The target is a conserved protein from Sulfolobus acidocaldarius.

Target sequence: MRLFKLEKKQNQLEIINNTPKKVLLRRVALSYEVTTFGYEMERVPKLITEEVSLEKEVEPEKSIRIPLKLDTLKRVSIVYRAEDSDITLREDIDL

Starting nanobody, numbered sequentially along its chain: QVQLVESGGGLVQAGGSLRLSCAASGFTVSISSMYWYRQAPGKEREWVAAILRKGGKTRYADSVKGRFTISRDNAKNTVYLQMNSLKPEDTAVYYCNVWKIYRDARLKFYWGQGTQVTVSA

The predicted pose of the binder on its target:
């Protein structure tokens, strides 16, 4: 069961709180796949990661939107804290 | 061992009521946040209601607000879901759930086996 649902629209990522808890989204790491070329001109995929500081509270069933730099998003890591805990958690989502 | 056992499901006509029970063992309900989820055929499991450990604050998914009430009986270590004004779209398997967050930042979910609720037109 996914704690956060992700939707891509118009170069934005919507992160939906799919939990019954209010969460503090502290930051996200967005990993994009880009194509590079090796020494023999072979295609070599690589990941480029952007960190986005948020510090935003999101109620159950509500969301935030953040801009995407590329349309090749492959992975999102969400760092958050749930309202009834003092422990920071991380949710990793592969697309 | 953490164990959750749901009961109280059944077949009911639209507009009717049911009360679900979740008997818990291996942990104390009164100091835990407890949840009801449901899963309709072909759909993802979705949360329905919550009762938080601190202050007993309750929350409900928009689709059930005003119709469903979560509660707990600490002496029986049991959580309830009172479902009123039932609609065919409430048909699902209902699951009781608890979250365990460990100090090393691990999160573990515990689920019951579920109880079927079927609402006929």
């Amino acid at each position: 069961m996914r704690l956060f649902k992700l939707e891509k629209k118009q170069n934005q990522l919507e992160i939906i709180n799919n939990t019954p808890k209010k969460v503090l989204l502290r930051r996200v790491a967005l990993s994009y796949e880009v194509t590079t070329f090796g020494y023999e001109m072979e295609r070599v995929p690589k990941l480029i990661t952007e960190e986005v500081s948020l510090e935003k509270e999101v109620e159950p069933e509500k969301s935030i939107r953040i801009p995407l730099k590329l349309d090749t998003l492959k992975r999102v890591s969400i760092v958050y804290r749930a309202e009834d805990s003092d422990i920071t958690l991380r949710e990793d989502i592969d697309l | 061992q953490v164990q959750l056992v749901e009961s109280g499901g059944g077949l009911v006509q639209a507009g009717g009521s049911l009360r679900l029970s979740c008997a818990a063992s291996g942990f104390t309900v009164s100091i835990s946040s407890m949840y009801w989820y449901r899963q309709a055929p072909g759909k993802e499991r979705e949360w329905v209601a919550a009762i938080l450990r601190k202050g007993g604050k309750t929350r409900y998914a928009d689709s059930v607000k005003g119709r469903f009430t979560i509660s707990r009986d600490n002496a029986k270590n049991t959580v309830y879901l009172q479902m009123n004004s039932l609609k065919p779209e409430d048909t699902a398997v209902y699951y009781c759930n608890v979250w365990k967050i460990y100090r090393d930042a691990r999160l573990k979910f515990y689920w019951g086996q579920g109880t079927q609720v079927t609402v006929s037109a």

All structures and effects described here come from computational prediction, and none has been measured.

## Variant 1

The substitutions L52T and I101W are together computed to be strongly unfavorable relative to the starting design. Originally, Leu52 in CDR2 grazes target Glu83 and Asp84, while Ile101 in CDR3 rests against target Ile87 and Leu89. The variant cannot be placed reliably, so its contacts are unknown. Tryptophan may be too bulky for that aliphatic patch, although L52T could also be responsible.

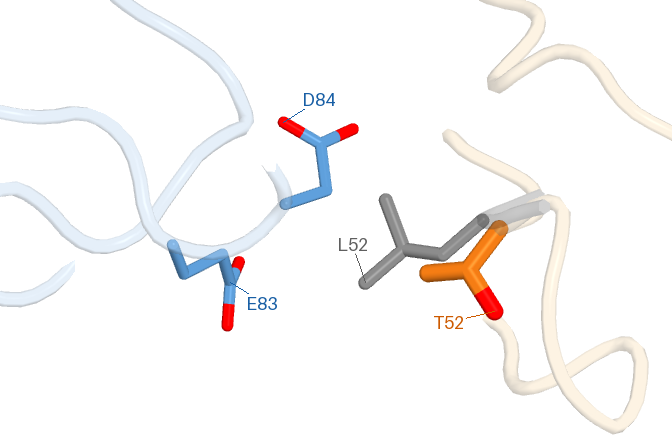
L52T near target Glu83 and Asp84, overlaid on the earlier pose, with the old side chain gray, the new one orange and target residues blue. Only one of the repeated predictions is pictured each time, with dashes for its possible hydrogen bonds; the discussion ignores those that don't recur across predictions.

## Variant 2

For I31T, R53S and F109I, the predicted effect is strongly negative. In the running best, Ile31 in CDR1 has no persistent partner, Arg53 in CDR2 hydrogen-bonds to the backbone of target Asp84, and Phe109 in CDR3 lies against target Met1 and Leu3. No dependable complex emerges afterward. Serine may be too short to keep the hydrogen bond, but this variant cannot separate the three changes.

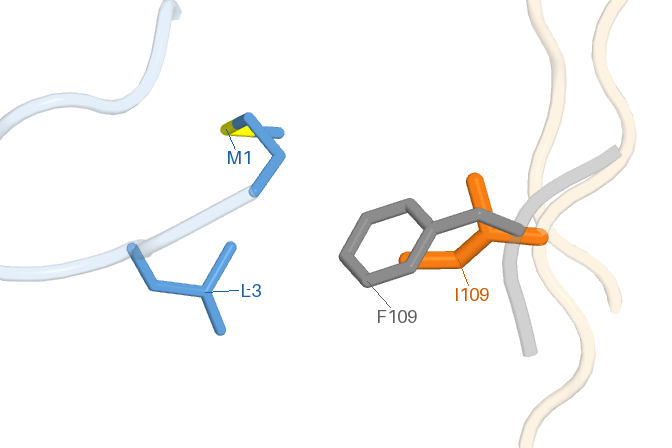
F109I beside target Met1 and Leu3, superimposed on the earlier pose.

## Variant 3

Combining L52T, R59G and W99F is expected to hurt greatly. Beyond the light contact of Leu52, this alters two well-engaged residues. Arg59 in CDR2 forms a salt bridge with target Glu83, hydrogen-bonds to the Pro20 backbone and leans on Pro60. Trp99 in CDR3 covers target Leu3, Thr19 and Lys21. The new arrangement is uncertain, but glycine cannot supply a salt bridge, and phenylalanine offers less packing surface.

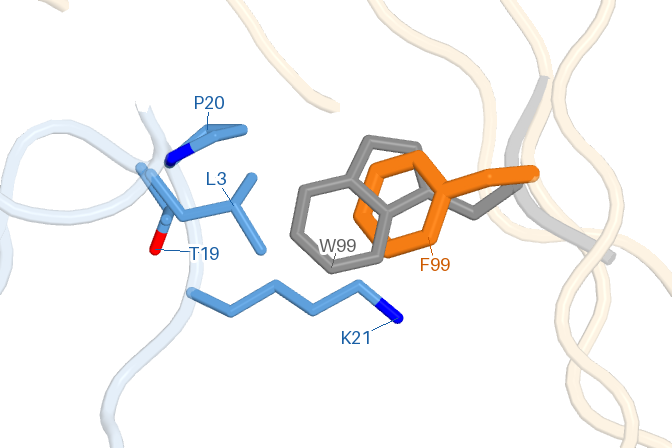
W99F among target Leu3, Thr19, Pro20 and Lys21, overlaid on the earlier pose.

## Variant 4

R53A with A105M is predicted to be highly damaging. Alanine removes the side-chain donors of Arg53, the partner of the target's Asp84 backbone. Methionine lengthens CDR3 residue 105, where alanine only skims target Ile87, Thr88 and Leu89. A lost hydrogen bond and crowding are both plausible, and there is no trustworthy pose to distinguish them.

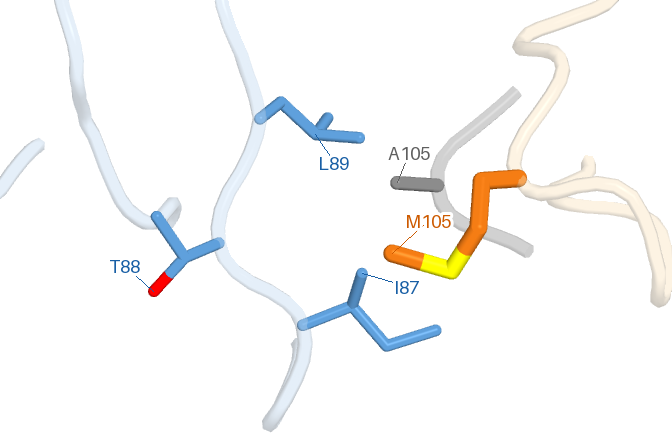
A105M next to target Ile87, Thr88 and Leu89.

## Variant 5

The pair S33K and R59F is computed to be very unfavorable. Both original residues engage target acids: Ser33 in CDR1 hydrogen-bonds to Asp84, and Arg59 pairs with Glu83. Although lysine complements aspartate in charge, it may not fit where serine does, and phenylalanine cannot form an ion pair. These remain inferences, since the variant's position is unresolved.

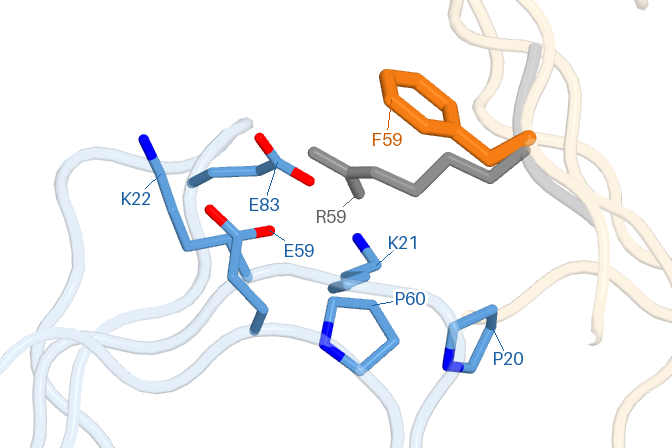
R59F on the earlier pose, with target residues including Pro20, Pro60 and Glu83.

## Variant 6

L52I and L107F together have a large negative predicted effect. Leu52 sits at the edge of target Glu83 and Asp84, and Leu107 in CDR3 packs against target Leu89. Both substitutions preserve hydrophobicity, yet no convincing binding mode remains. Shape may therefore matter at one or both sites, as isoleucine branches closer to the backbone and phenylalanine is larger and flatter than leucine.

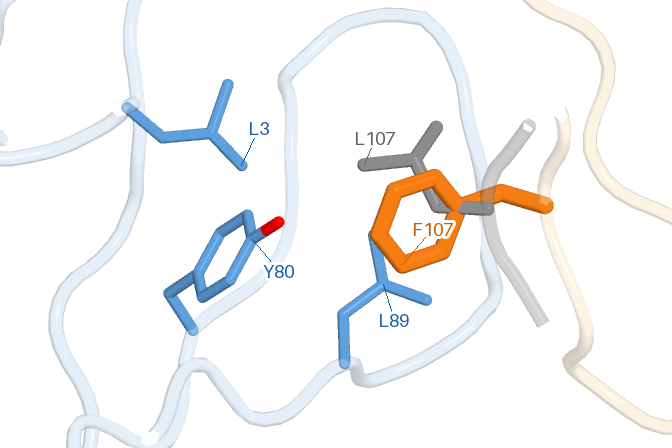
L107F near target Leu3, Tyr80 and Leu89, superimposed on the earlier pose.

## Variant 7

Introducing R59I, I101N and R103M is expected to hurt severely. Isoleucine lacks the charge with which Arg59 binds target Glu83, and asparagine puts a polar amide where Ile101 meets target Ile87 and Leu89. Arg103 in CDR3 only brushes target Ile87. The first two changes seem the likelier causes, though the new contacts cannot be established.

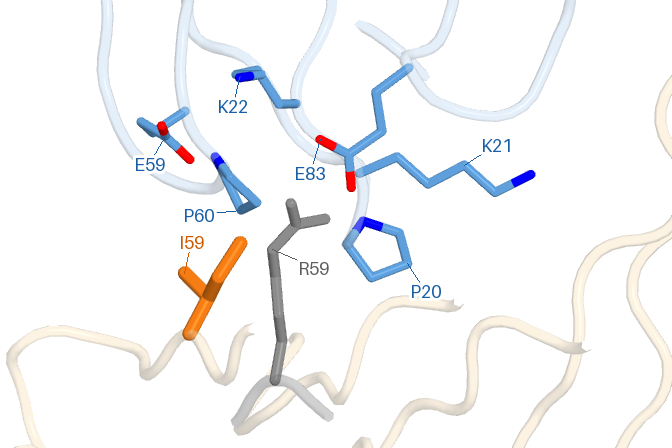
R59I with nearby target residues, including Pro20, Pro60 and Glu83.

## Variant 8

The combination of I101D and R103I is predicted to be severely damaging. Aspartate would bring a charge against the nonpolar target residues Ile87 and Leu89, probably at a cost in desolvation. Added hydrophobicity at binder position 103, previously marginal to target Ile87, does not rescue the variant, which has no well-defined placement.

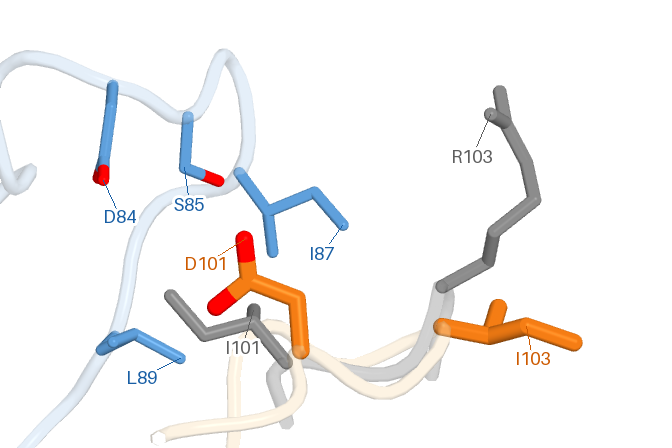
I101D and R103I on the earlier pose, beside target Asp84, Ser85, Ile87 and Leu89.

## Variant 9

The pair S32N and F109I is computed to be favorable, and both substitutions pass into a new running best. CDR1 residue 32 has no stable target contact before or after. Whereas Phe109 packs against target Met1 and Leu3, Ile109 only grazes Met1.

The gains appear elsewhere in the binder: Tyr35 acquires a hydrogen bond to target Asp84, Ala50 settles against target Pro20, and Leu52 against target Glu83. This suggests a small reseating of the nanobody, which cannot be assigned to either substitution alone. It also makes F109I a less likely cause of the loss in variant 2.

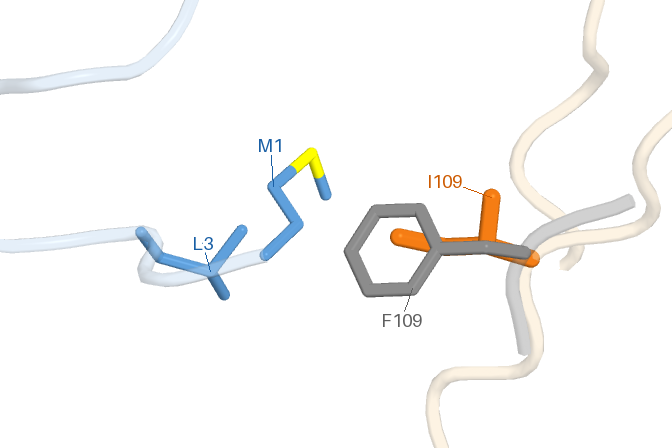
F109I beside target Met1 and Leu3.

## Variant 10

Against the new running best, the predicted effect of R53S, K57I and K108D is strongly negative. Lys57 in CDR2 makes only glancing contact with target Glu83, and Lys108 in CDR3 has no regular partner. The variant yields no reliable geometry. Suspicion falls on the recurring loss of Arg53 and its bond to the target's Asp84 backbone, although the charge reversal in K108D may contribute.

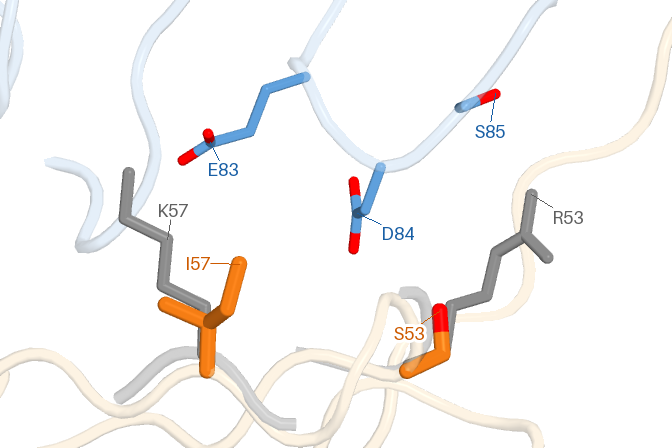
R53S and K57I near target Glu83, Asp84 and Ser85, overlaid on the earlier pose.

## Variant 11

L52T, R53S and A105Y are jointly computed to be highly unfavorable. Leu52 now packs against target Lys21 and Glu83, so shortening both it and Arg53 may loosen the hold of CDR2 on the acidic loop. Tyrosine also demands far more room than Ala105 beside target Ile87, Thr88 and Leu89. With the pose uncertain, neither explanation can be confirmed.

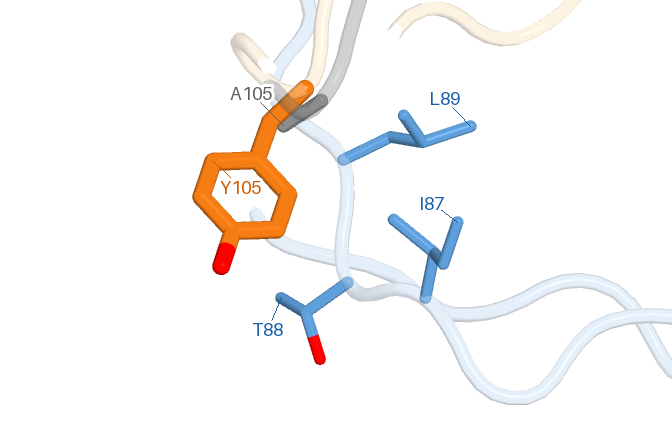
A105Y alongside target Ile87, Thr88 and Leu89.

## Variant 12

The set S33H, Y35K and A105N is expected to hurt greatly. Tyr35 in CDR1 lies against target Pro20 and Lys21 and hydrogen-bonds to Lys21 and Asp84, sharing the latter partner with binder Ser33. Lysine would remove the ring and place a like charge near target Lys21, while histidine and asparagine enlarge small interface residues. No credible complex is available to test these ideas.

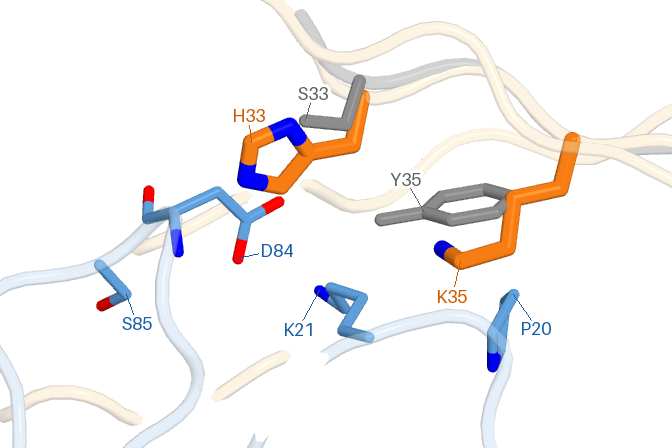
Y35K and S33H on the earlier pose, with target Pro20, Lys21, Asp84 and Ser85.

## Variant 13

Together, R53H, R59Y and W99V are predicted to be very damaging. In the running best, Arg59 forms salt bridges with target Glu59 and Glu83, and Arg53 bonds to the target's Asp84 backbone. Their replacements are largely uncharged, and valine is unlikely to span target Leu3, Thr19 and Lys21 as Trp99 does. Weakening these anchors at once could explain why the variant finds no definite pose.

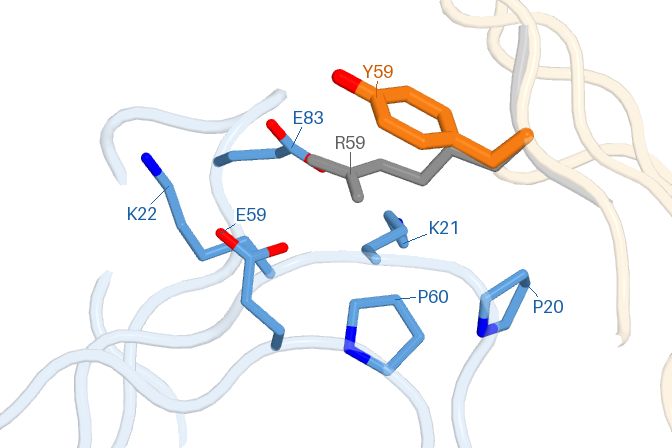
R59Y near target residues including Glu59, Pro60 and Glu83, superimposed on the earlier pose.

## Variant 14

With Y35Q and W99E, the predicted effect is large and negative. Tyr35 and Trp99 both press against target Lys21 and between them cover Leu3, Thr19 and Pro20. Glutamine and glutamate can form hydrogen bonds but lack broad, rigid faces. Lost aromatic packing is a reasonable interpretation, although the resulting interface is undetermined.

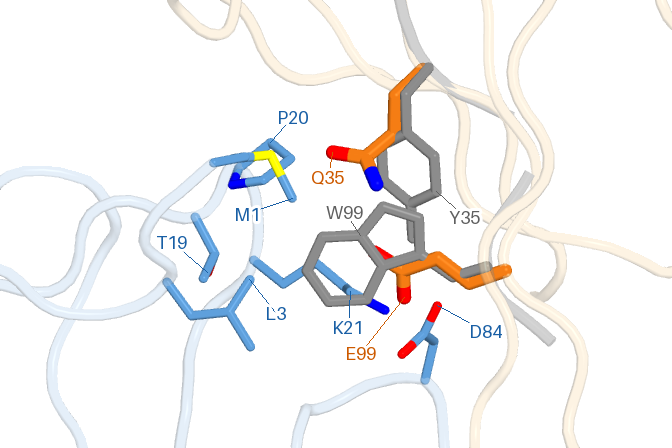
W99E and Y35Q on the earlier pose, with target Met1, Leu3, Thr19, Pro20, Lys21 and Asp84.

## Variant 15

The substitutions R53K, R103S and I109L are computed to be strongly unfavorable. Arg103 and Ile109 touch target Ile87 and Met1, respectively, only lightly, whereas Arg53 bonds to the target's Asp84 backbone. The variant cannot be positioned with confidence. If R53K is responsible, positive charge alone is insufficient, and the reach or geometry of the guanidinium group matters.

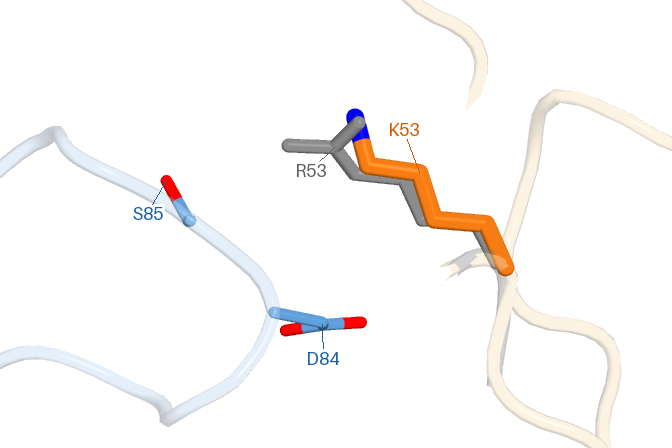
R53K beside target Asp84 and Ser85, overlaid on the earlier pose.

## Variant 16

Combining A50R, W99R and A105G is predicted to be highly damaging. Ala50 in CDR2 fits against target Pro20, and Trp99 against target Leu3, Thr19 and Lys21. Arginines here could crowd the proline and repel the lysine, while glycine may make CDR3 more flexible. No settled structure shows which effect dominates.

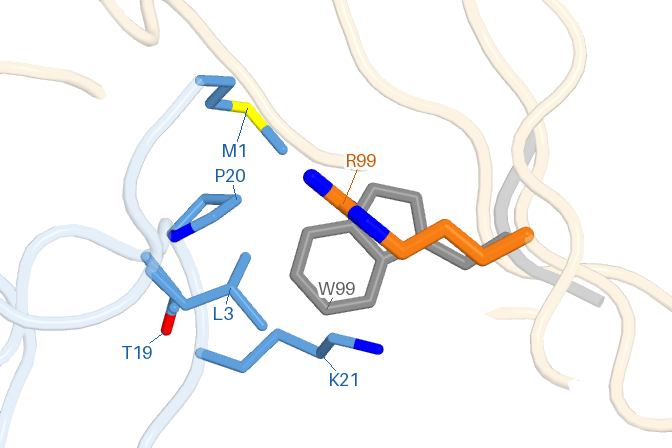
W99R on the earlier pose, among target Met1, Leu3, Thr19, Pro20 and Lys21.

## Variant 17

Together, I31T, K57I and T58I are predicted to be highly advantageous, and all three are retained. Binder residues 31 in CDR1 and 58 in CDR2 have no lasting target contact in either form, and Ile57 skims target Glu83 much as Lys57 does. Binder Arg59 even loses its salt bridge to target Glu59.

The contacts therefore do not explain the gain. The β-branched side chains may stabilize the conformation around CDR2, but this is conjecture. Because I31T and K57I also occur in variants 2 and 10, respectively, the result adds to the suspicion against R53S, which those variants share.

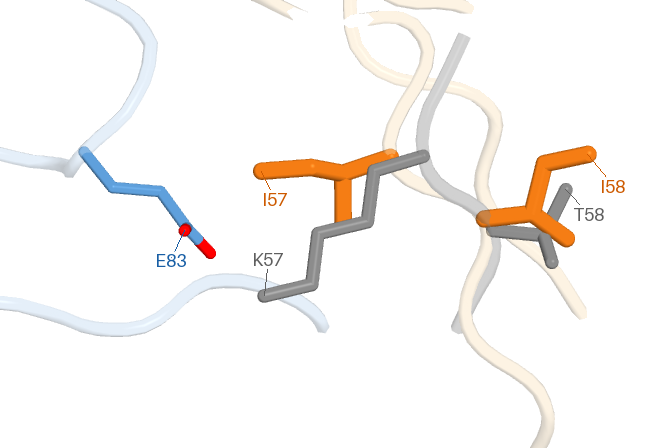
K57I and T58I near target Glu83.

## The resulting design

Variant 17 is the best design overall. It carries I31T, S32N, K57I, T58I and F109I, and its interface is confidently modelled and computed to be far more favorable than the starting one.

Final sequence: QVQLVESGGGLVQAGGSLRLSCAASGFTVSTNSMYWYRQAPGKEREWVAAILRKGGIIRYADSVKGRFTISRDNAKNTVYLQMNSLKPEDTAVYYCNVWKIYRDARLKIYWGQGTQVTVSA

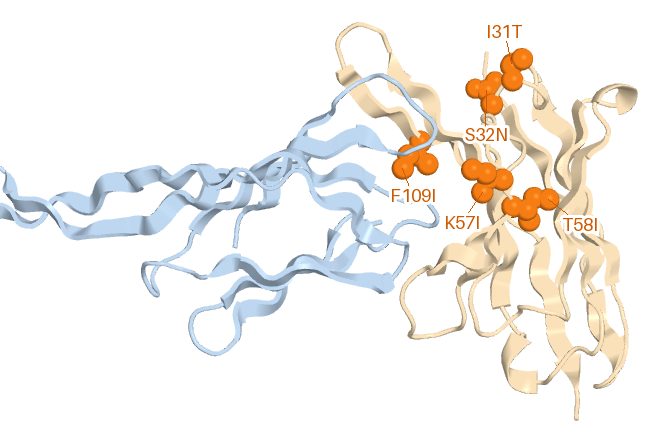
The final complex, with the target pale blue, the binder pale orange and side chains that differ from the start as orange spheres.

## What the predictions favor

At the target's acidic loop, the predictions favor hydrogen-bond donors and well-placed positive charges. Binder Arg59 pairs with target Glu83, and binder Lys54 with Asp86, while Ser33, Tyr35 and Arg53 of the binder hydrogen-bond to target Asp84. Elsewhere, framework Glu44 complements target Arg2.

Around target Thr19, Pro20 and Lys21, the preference is for the binder's aromatic Tyr35, Trp47 and Trp99, supported by a small Ala50 and by Leu52. Nonpolar packing completes the site, with binder Ile101 on target Ile87 and Leu89, and binder Tyr37, Trp99, Ile109 and Trp111 around target Met1.

Since every variant combines substitutions, advice on single positions is inferred. The predictions argue against replacing the binder's Arg53 or Arg59, exchanging Tyr35 or Trp99 for smaller or charged residues, making Ile101 polar or bulky, reshaping Leu52, or enlarging Ser33, Ala50 or Ala105. They favor preserving this core and varying its margins, with small polar residues at binder positions 31 and 32 and isoleucine at 57, 58 and 109.